# Tuning a minibinder against an archaeal DUF2493 protein

The binder covers a mixed surface on an archaeal DUF2493 domain-containing protein: helices bearing acidic side chains, and loops that offer both hydrophobic residues and exposed backbone.

Target sequence: MTEHTGQQTVESFGSQDLNKDGAIINLAIVGSSRFYDFEIFEKIIEEWVDKFGYPDLIIVGGASGVDYMAERWSDANIIPIAVFSEEWSDSTRSLVDRGRAEAPNTLTEKILKGATHILAIPSETSKWTRVIINEANKRKIPIEKHEV

Starting minibinder, 93 residues: QFPTVSATKDGNKINIDITAPVYGPYSQEELKEIAKQMRDSILKSLGVPPEDIDMNITLNAIPEDGDGEEYLKRLEEALKKRLKQQIKRLLKQ

Predicted starting complex, target first:
């Protein structure tokens, strides 16, 4: 199996019930790009799993921090992961506002379309993660928030 | 391909069914013996009386390139972690 893009991975795994429990859990994990405490990250995701069950697919934006730790965790647990890093590298589609780099609108939409559930780990300075939280609430996508 | 891991509770019994692809040079017969050893190792790690668990592991040979030994090591450790969490959740019910 060759998985090259986040979209291809969602298409391949987003409807698979790997836990054989009759539920499909595609967990998007978003959060601070500056948070690197893996022990705390593990506790957060383990608490999530205690409440909702083990995910069939993890979806991340490919940023640093929380996204990286989610990639680490999914690799250690052999869970498929969709990484939308291609959305950051398209220079013809830059959506940077002044004073910060932001994910493109297409990244936000692809994550929200692929996700059945969202785990958000924002810090005080997180901006895009809070856009995701607001949009998930509007769309009534189940979301858990854990401030760091 | 990725492993499938089913863990369900039926009365006092926990039923675990695992299917995983294994890339590399192993025959299906070798993988059956490895699965038996893996099952025993995982059961020892779970801290639940083995008479309360019915665990079946099926390893399927995929004749493609891969470091099967490293994959099997990673798979066993991932299954130990994953099953501890799933059993913890089942026992809370």

The binder's N-terminal loop and first strand lie against target Phe13, Leu18, Lys20 and Ile78 to Pro80. Its second helix runs past target Asp50, Tyr54, Asp75 and Ile78. All structures and outcomes here are computed predictions, with no affinity measurements behind them. Each round makes substitutions in the best binder so far, called the reference.

## F2E/T4A/K88R

What happens when the binder's loop, strand and helix change together? Predicted binding is far weaker. No reliable pose emerges, so the cause is uncertain. Charged glutamate seems a poor replacement for Phe2, which rests on target Phe13, Ile78, Ile79 and Pro80.

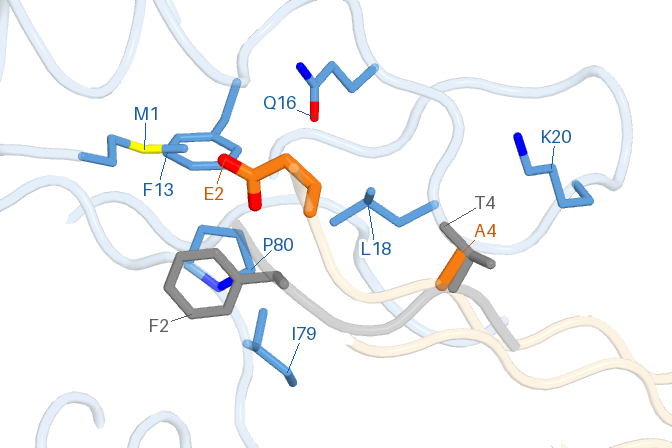
F2E/T4A overlaid on the earlier pose near target Phe13, Leu18, Lys20 and Pro80, with old side chains gray, new ones orange and target residues blue. In every panel, a dashed line is a polar contact in that particular model; some don't hold up in repeat predictions, and the text doesn't count them.

## A78N/R89Y

How do an amide and an aromatic ring fare on the helix? The variant ranks about level, and the reference stays. Binder Asn78 touches target Ala76 and Ile78. Tyr89 trades arginine's hydrogen bonds to the target backbone at Asp50 and Lys51 for packing on Asp50 and Phe52, which may compensate.

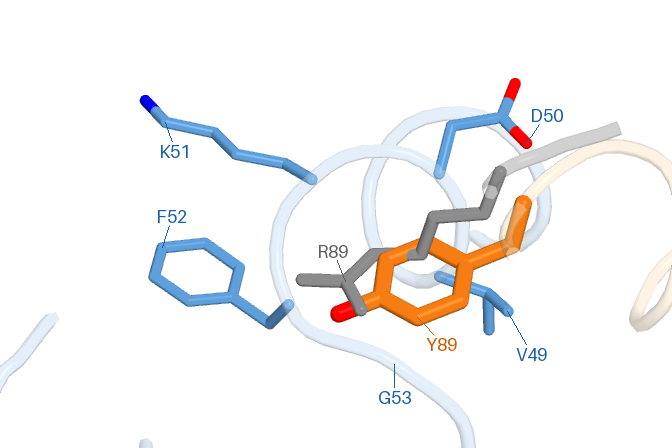
R89Y beside target Val49 through Gly53.

## A78S/R89D

What about serine and aspartate at those positions? The pair underperforms in silico and yields no dependable pose. Binder Asp89 would bring negative charge toward target Asp50 and nearby carbonyls, a plausible penalty, though Ser78 may contribute.

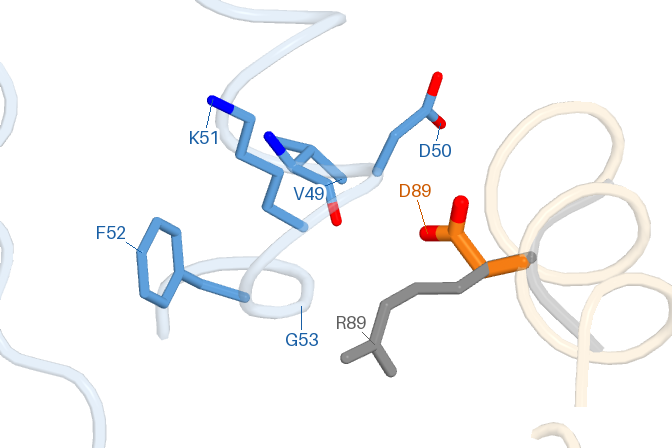
R89D overlaid on the earlier pose near target Asp50 and Lys51.

## S6T/A78F/K81S

What follows from enlarging two side chains and shortening another? The design ranks far lower. Its placement is uncertain, but binder Phe78 might crowd target Asn77 and Ile78, and Ser81 cannot keep lysine's salt bridge to target Glu42.

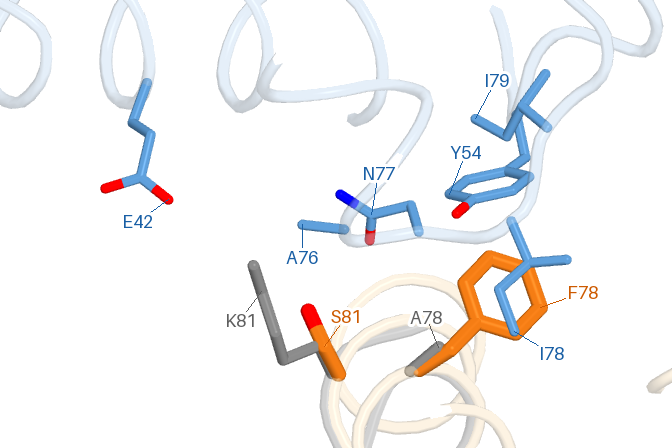
A78F/K81S overlaid on the earlier pose near target Glu42, Asn77 and Ile78.

## T4W

How does tryptophan suit the strand? It is expected to reduce affinity. Binder Thr4 touches target Leu18 and Lys20, whereas Trp4 keeps only Lys20. The backbone hydrogen bond from binder Val5 to Leu18 also disappears, suggesting that the bulky ring displaces the strand.

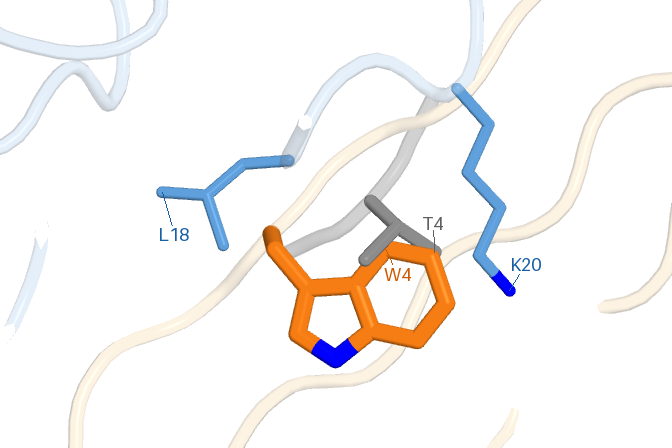
T4W beside target Leu18 and Lys20.

## V5A/R74E

What does a trimmed strand residue do alongside a charge reversal? Predicted binding is weaker. Binder Ala5 loses the backbone bond to target Leu18 and only grazes Asn19. Glu74 gives up arginine's salt bridge and hydrogen bond to target Asp75. Either loss could matter.

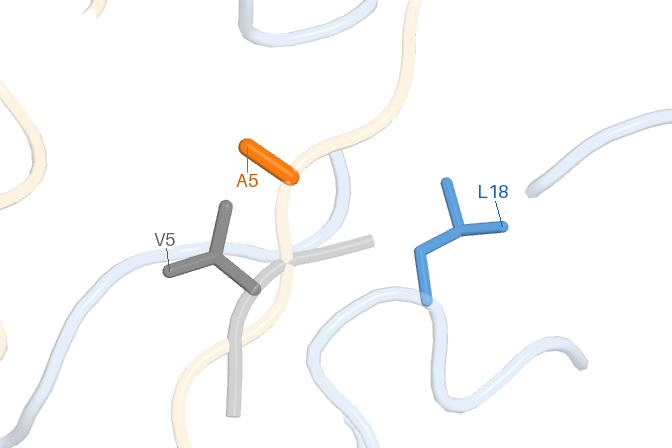
V5A beside target Leu18.

## T4V

Does swapping threonine's hydroxyl for a methyl matter? This variant ranks far higher and becomes the reference. Binder Val4 touches the same target residues, Leu18 and Lys20, so the likely benefit is a more hydrophobic side chain of similar shape. Elsewhere, binder Arg82 gains a hydrogen bond to Leu18's backbone, while Lys81 loses its bridge to target Glu42.

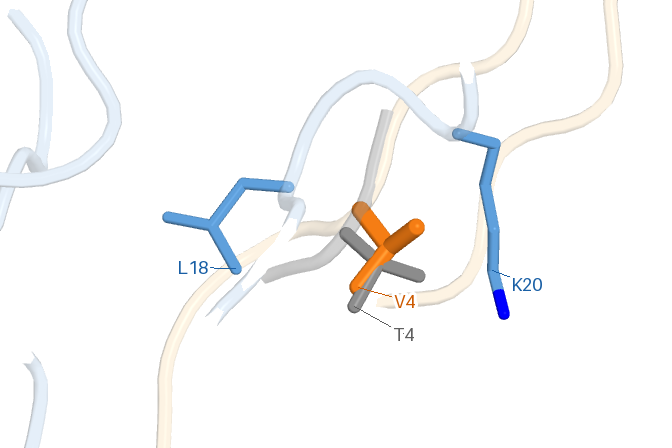
T4V beside target Leu18 and Lys20.

## S6L

What does leucine do further along the strand? Predicted binding is essentially unchanged, so the reference stands. Binder Leu6 rests against target Lys20 as serine does, and its extra bulk finds no new partner.

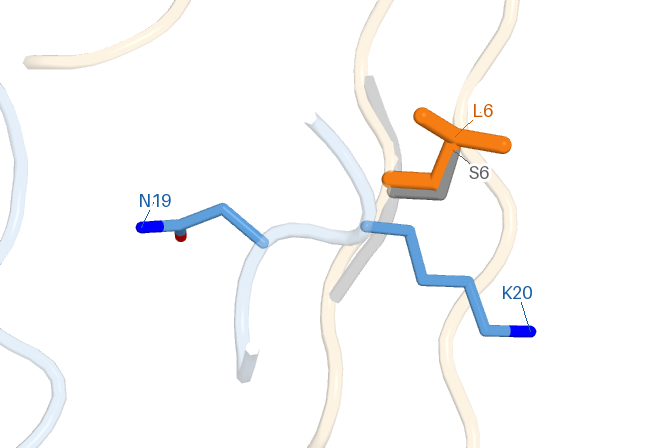
S6L beside target Asn19 and Lys20.

## Q86G/K88L/R89Q

How does the helix end behave with neutral side chains? It underperforms badly in silico, with no trustworthy pose. Binder Lys88 can no longer form its salt bridge to target Asp50, and Arg89's backbone contacts are put at risk. Glycine may also loosen the helix.

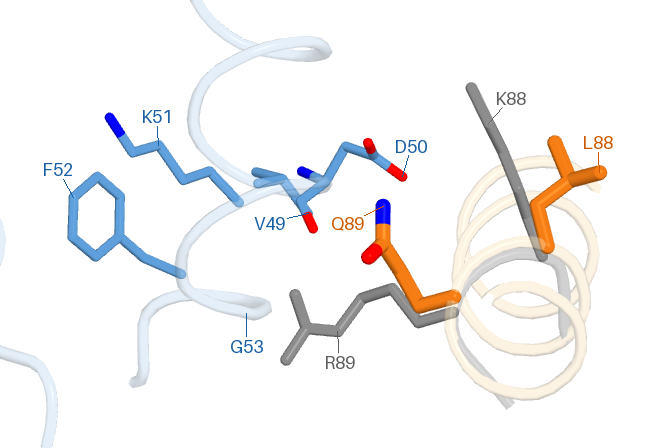
K88L/R89Q overlaid on the earlier pose near target Val49 through Gly53.

## F2Y/Q86R

What comes of adding a hydroxyl and a positive charge? The pair is expected to enhance affinity and is carried forward. Binder Tyr2 keeps phenylalanine's partners and also touches target Leu18 in this model. Arg86 packs against target Asn19, which glutamine hardly reaches, and hydrogen-bonds to its backbone. The credit cannot be divided.

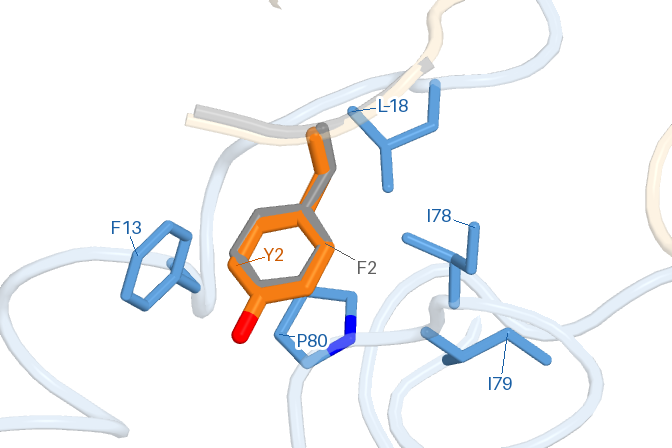
F2Y among target Phe13, Leu18, Ile78, Ile79 and Pro80.

## S6G/N60V/A78V

How do one glycine and two valines fare? Predicted binding is stronger, making this the reference. Binder Val78 offers more hydrophobic surface than alanine to target Asn77 and Ile78, and Lys81 gains a salt bridge to target Glu46. Gly6 only brushes the target and position 60 makes no lasting contact, but neither can be ruled out as a contributor.

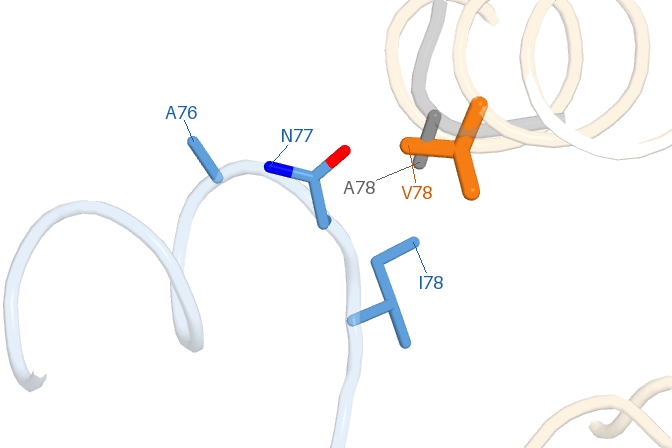
A78V beside target Ala76, Asn77 and Ile78.

## Y71T/K81R/R82M

What happens when all the substitutions fall on the second helix? The design ranks far lower. Binder Thr71 loses tyrosine's contact with target Ile78, and Arg81 bonds to Ala76's backbone instead of bridging to Glu46. Met82 still touches target Tyr54 but lacks arginine's hydrogen bonds to Leu18 and Asn19. These losses probably add up.

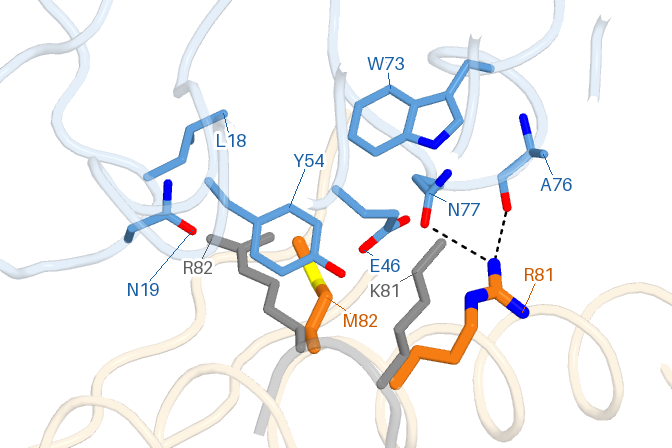
K81R/R82M among target Leu18, Asn19, Glu46, Tyr54 and Asn77.

## Y2F/P3I/D17S

What if phenylalanine returns with two other substitutions? The variant underperforms in silico. Binder Phe2 touches target Leu18 but leaves Ile78 and Ile79. Ile3 keeps proline's contact with Ile78, and Ser17 loses a faint one with target Lys20. Since phenylalanine reaches both isoleucines in the starting design, removing proline may have shifted the loop.

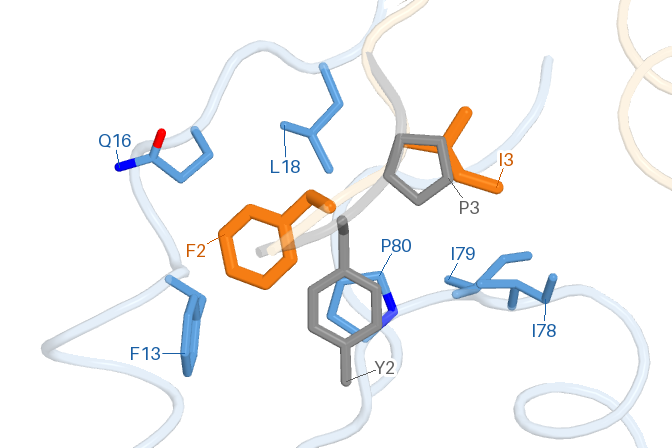
Y2F/P3I near target Phe13, Leu18, Ile78 and Pro80.

## P3A/R74E

How does alanine in the loop combine with glutamate on the helix? Predicted binding is much weaker. Binder Ala3 gains a backbone hydrogen bond to target Ile78, but Tyr2 and Tyr71 lose that residue, and Val5 loses its bond to target Leu18. Glu74 again forfeits the Asp75 bridge, and like charges may repel.

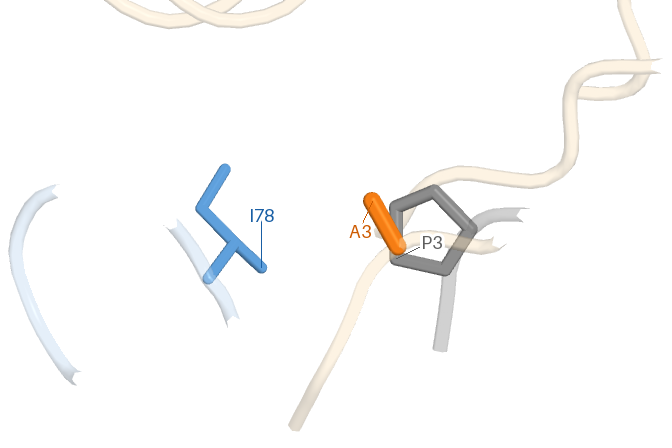
P3A beside target Ile78.

## V4I/G6R/Q85E

What do a longer branch and two new charges bring? They are expected to reduce affinity sharply. Binder Ile4 loses target Leu18, and Arg6 puts positive charge beside target Lys20. Glu85 keeps target Tyr54 but loses glutamine's packing and backbone hydrogen bond at Val49, as glutamate normally cannot donate one. No single cause is isolated.

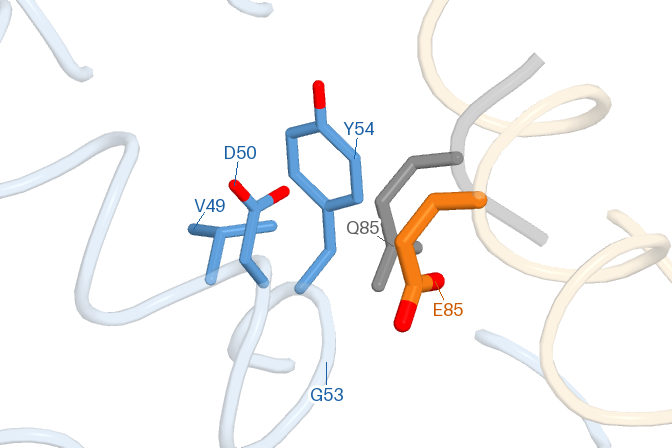
Q85E near target Val49, Asp50 and Tyr54.

## G6S/Y71D

What happens when serine returns and a ring becomes an acid? The variant ranks lower, and the reference stays. Binder Ser6 regains contact with target Lys20, but Asp71 and Leu75 both come away from target Ile78. Thinner hydrophobic cover there is a plausible cause, though serine's share is unknown.

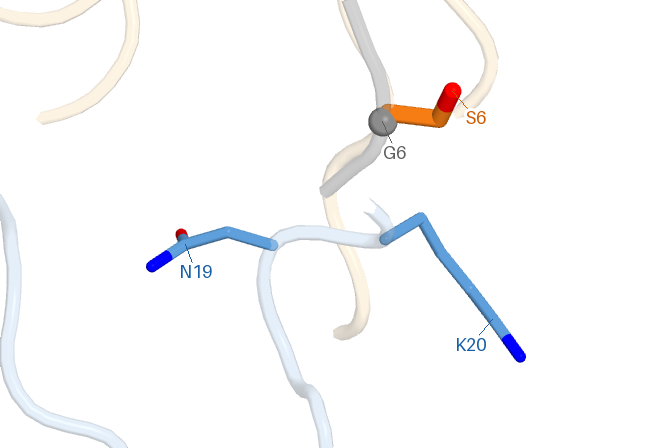
G6S beside target Asn19 and Lys20.

## The resulting design

The best design carries F2Y/T4V/S6G/N60V/A78V/Q86R. It ranks far above the start, with a confidently predicted interface.

Final sequence: QYPVVGATKDGNKINIDITAPVYGPYSQEELKEIAKQMRDSILKSLGVPPEDIDMNITLVAIPEDGDGEEYLKRLEEVLKKRLKQRIKRLLKQ

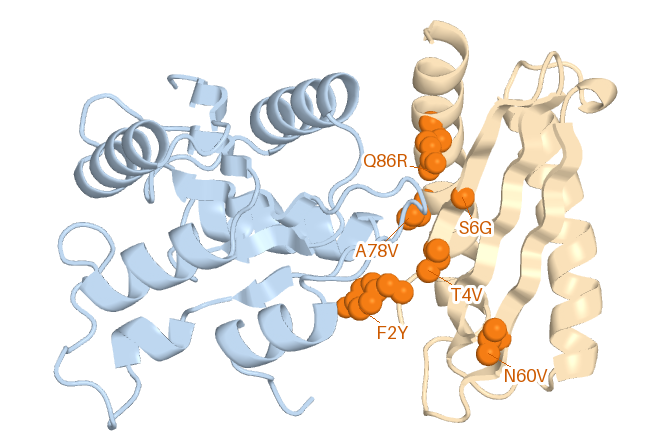
The final complex, with the target pale blue, the binder pale orange and side chains that differ from the start as orange spheres.

## What this target wants

The predictions favor hydrophobic cover on the target's loops. The clearest evidence is for compact valine at binder position 4, against target Leu18 and Lys20, beside the backbone bond from binder Val5. An aromatic ring at position 2 meets target Phe13 and Pro80, while binder Pro3, Tyr71, Leu75 and Val78 gather around target Ile78. Position 6 accepts glycine, serine or leucine.

Along the helix, the models favor positive charges and hydrogen-bond donors. Binder Arg74, Lys81 and Lys88 pair with target Asp75, Glu46 and Asp50. Binder Arg82 and Arg86 engage target Asn19, while Gln85 and Arg89 bond to the backbone from Val49 to Lys51, although tyrosine appears tolerable at 89.

The predictions argue against tryptophan at binder position 4. More tentatively, since these substitutions come in combinations, they disfavor acids at 2, 71, 74, 85 and 89, a large ring at 78, arginine at 6, and replacing Pro3 or Arg82.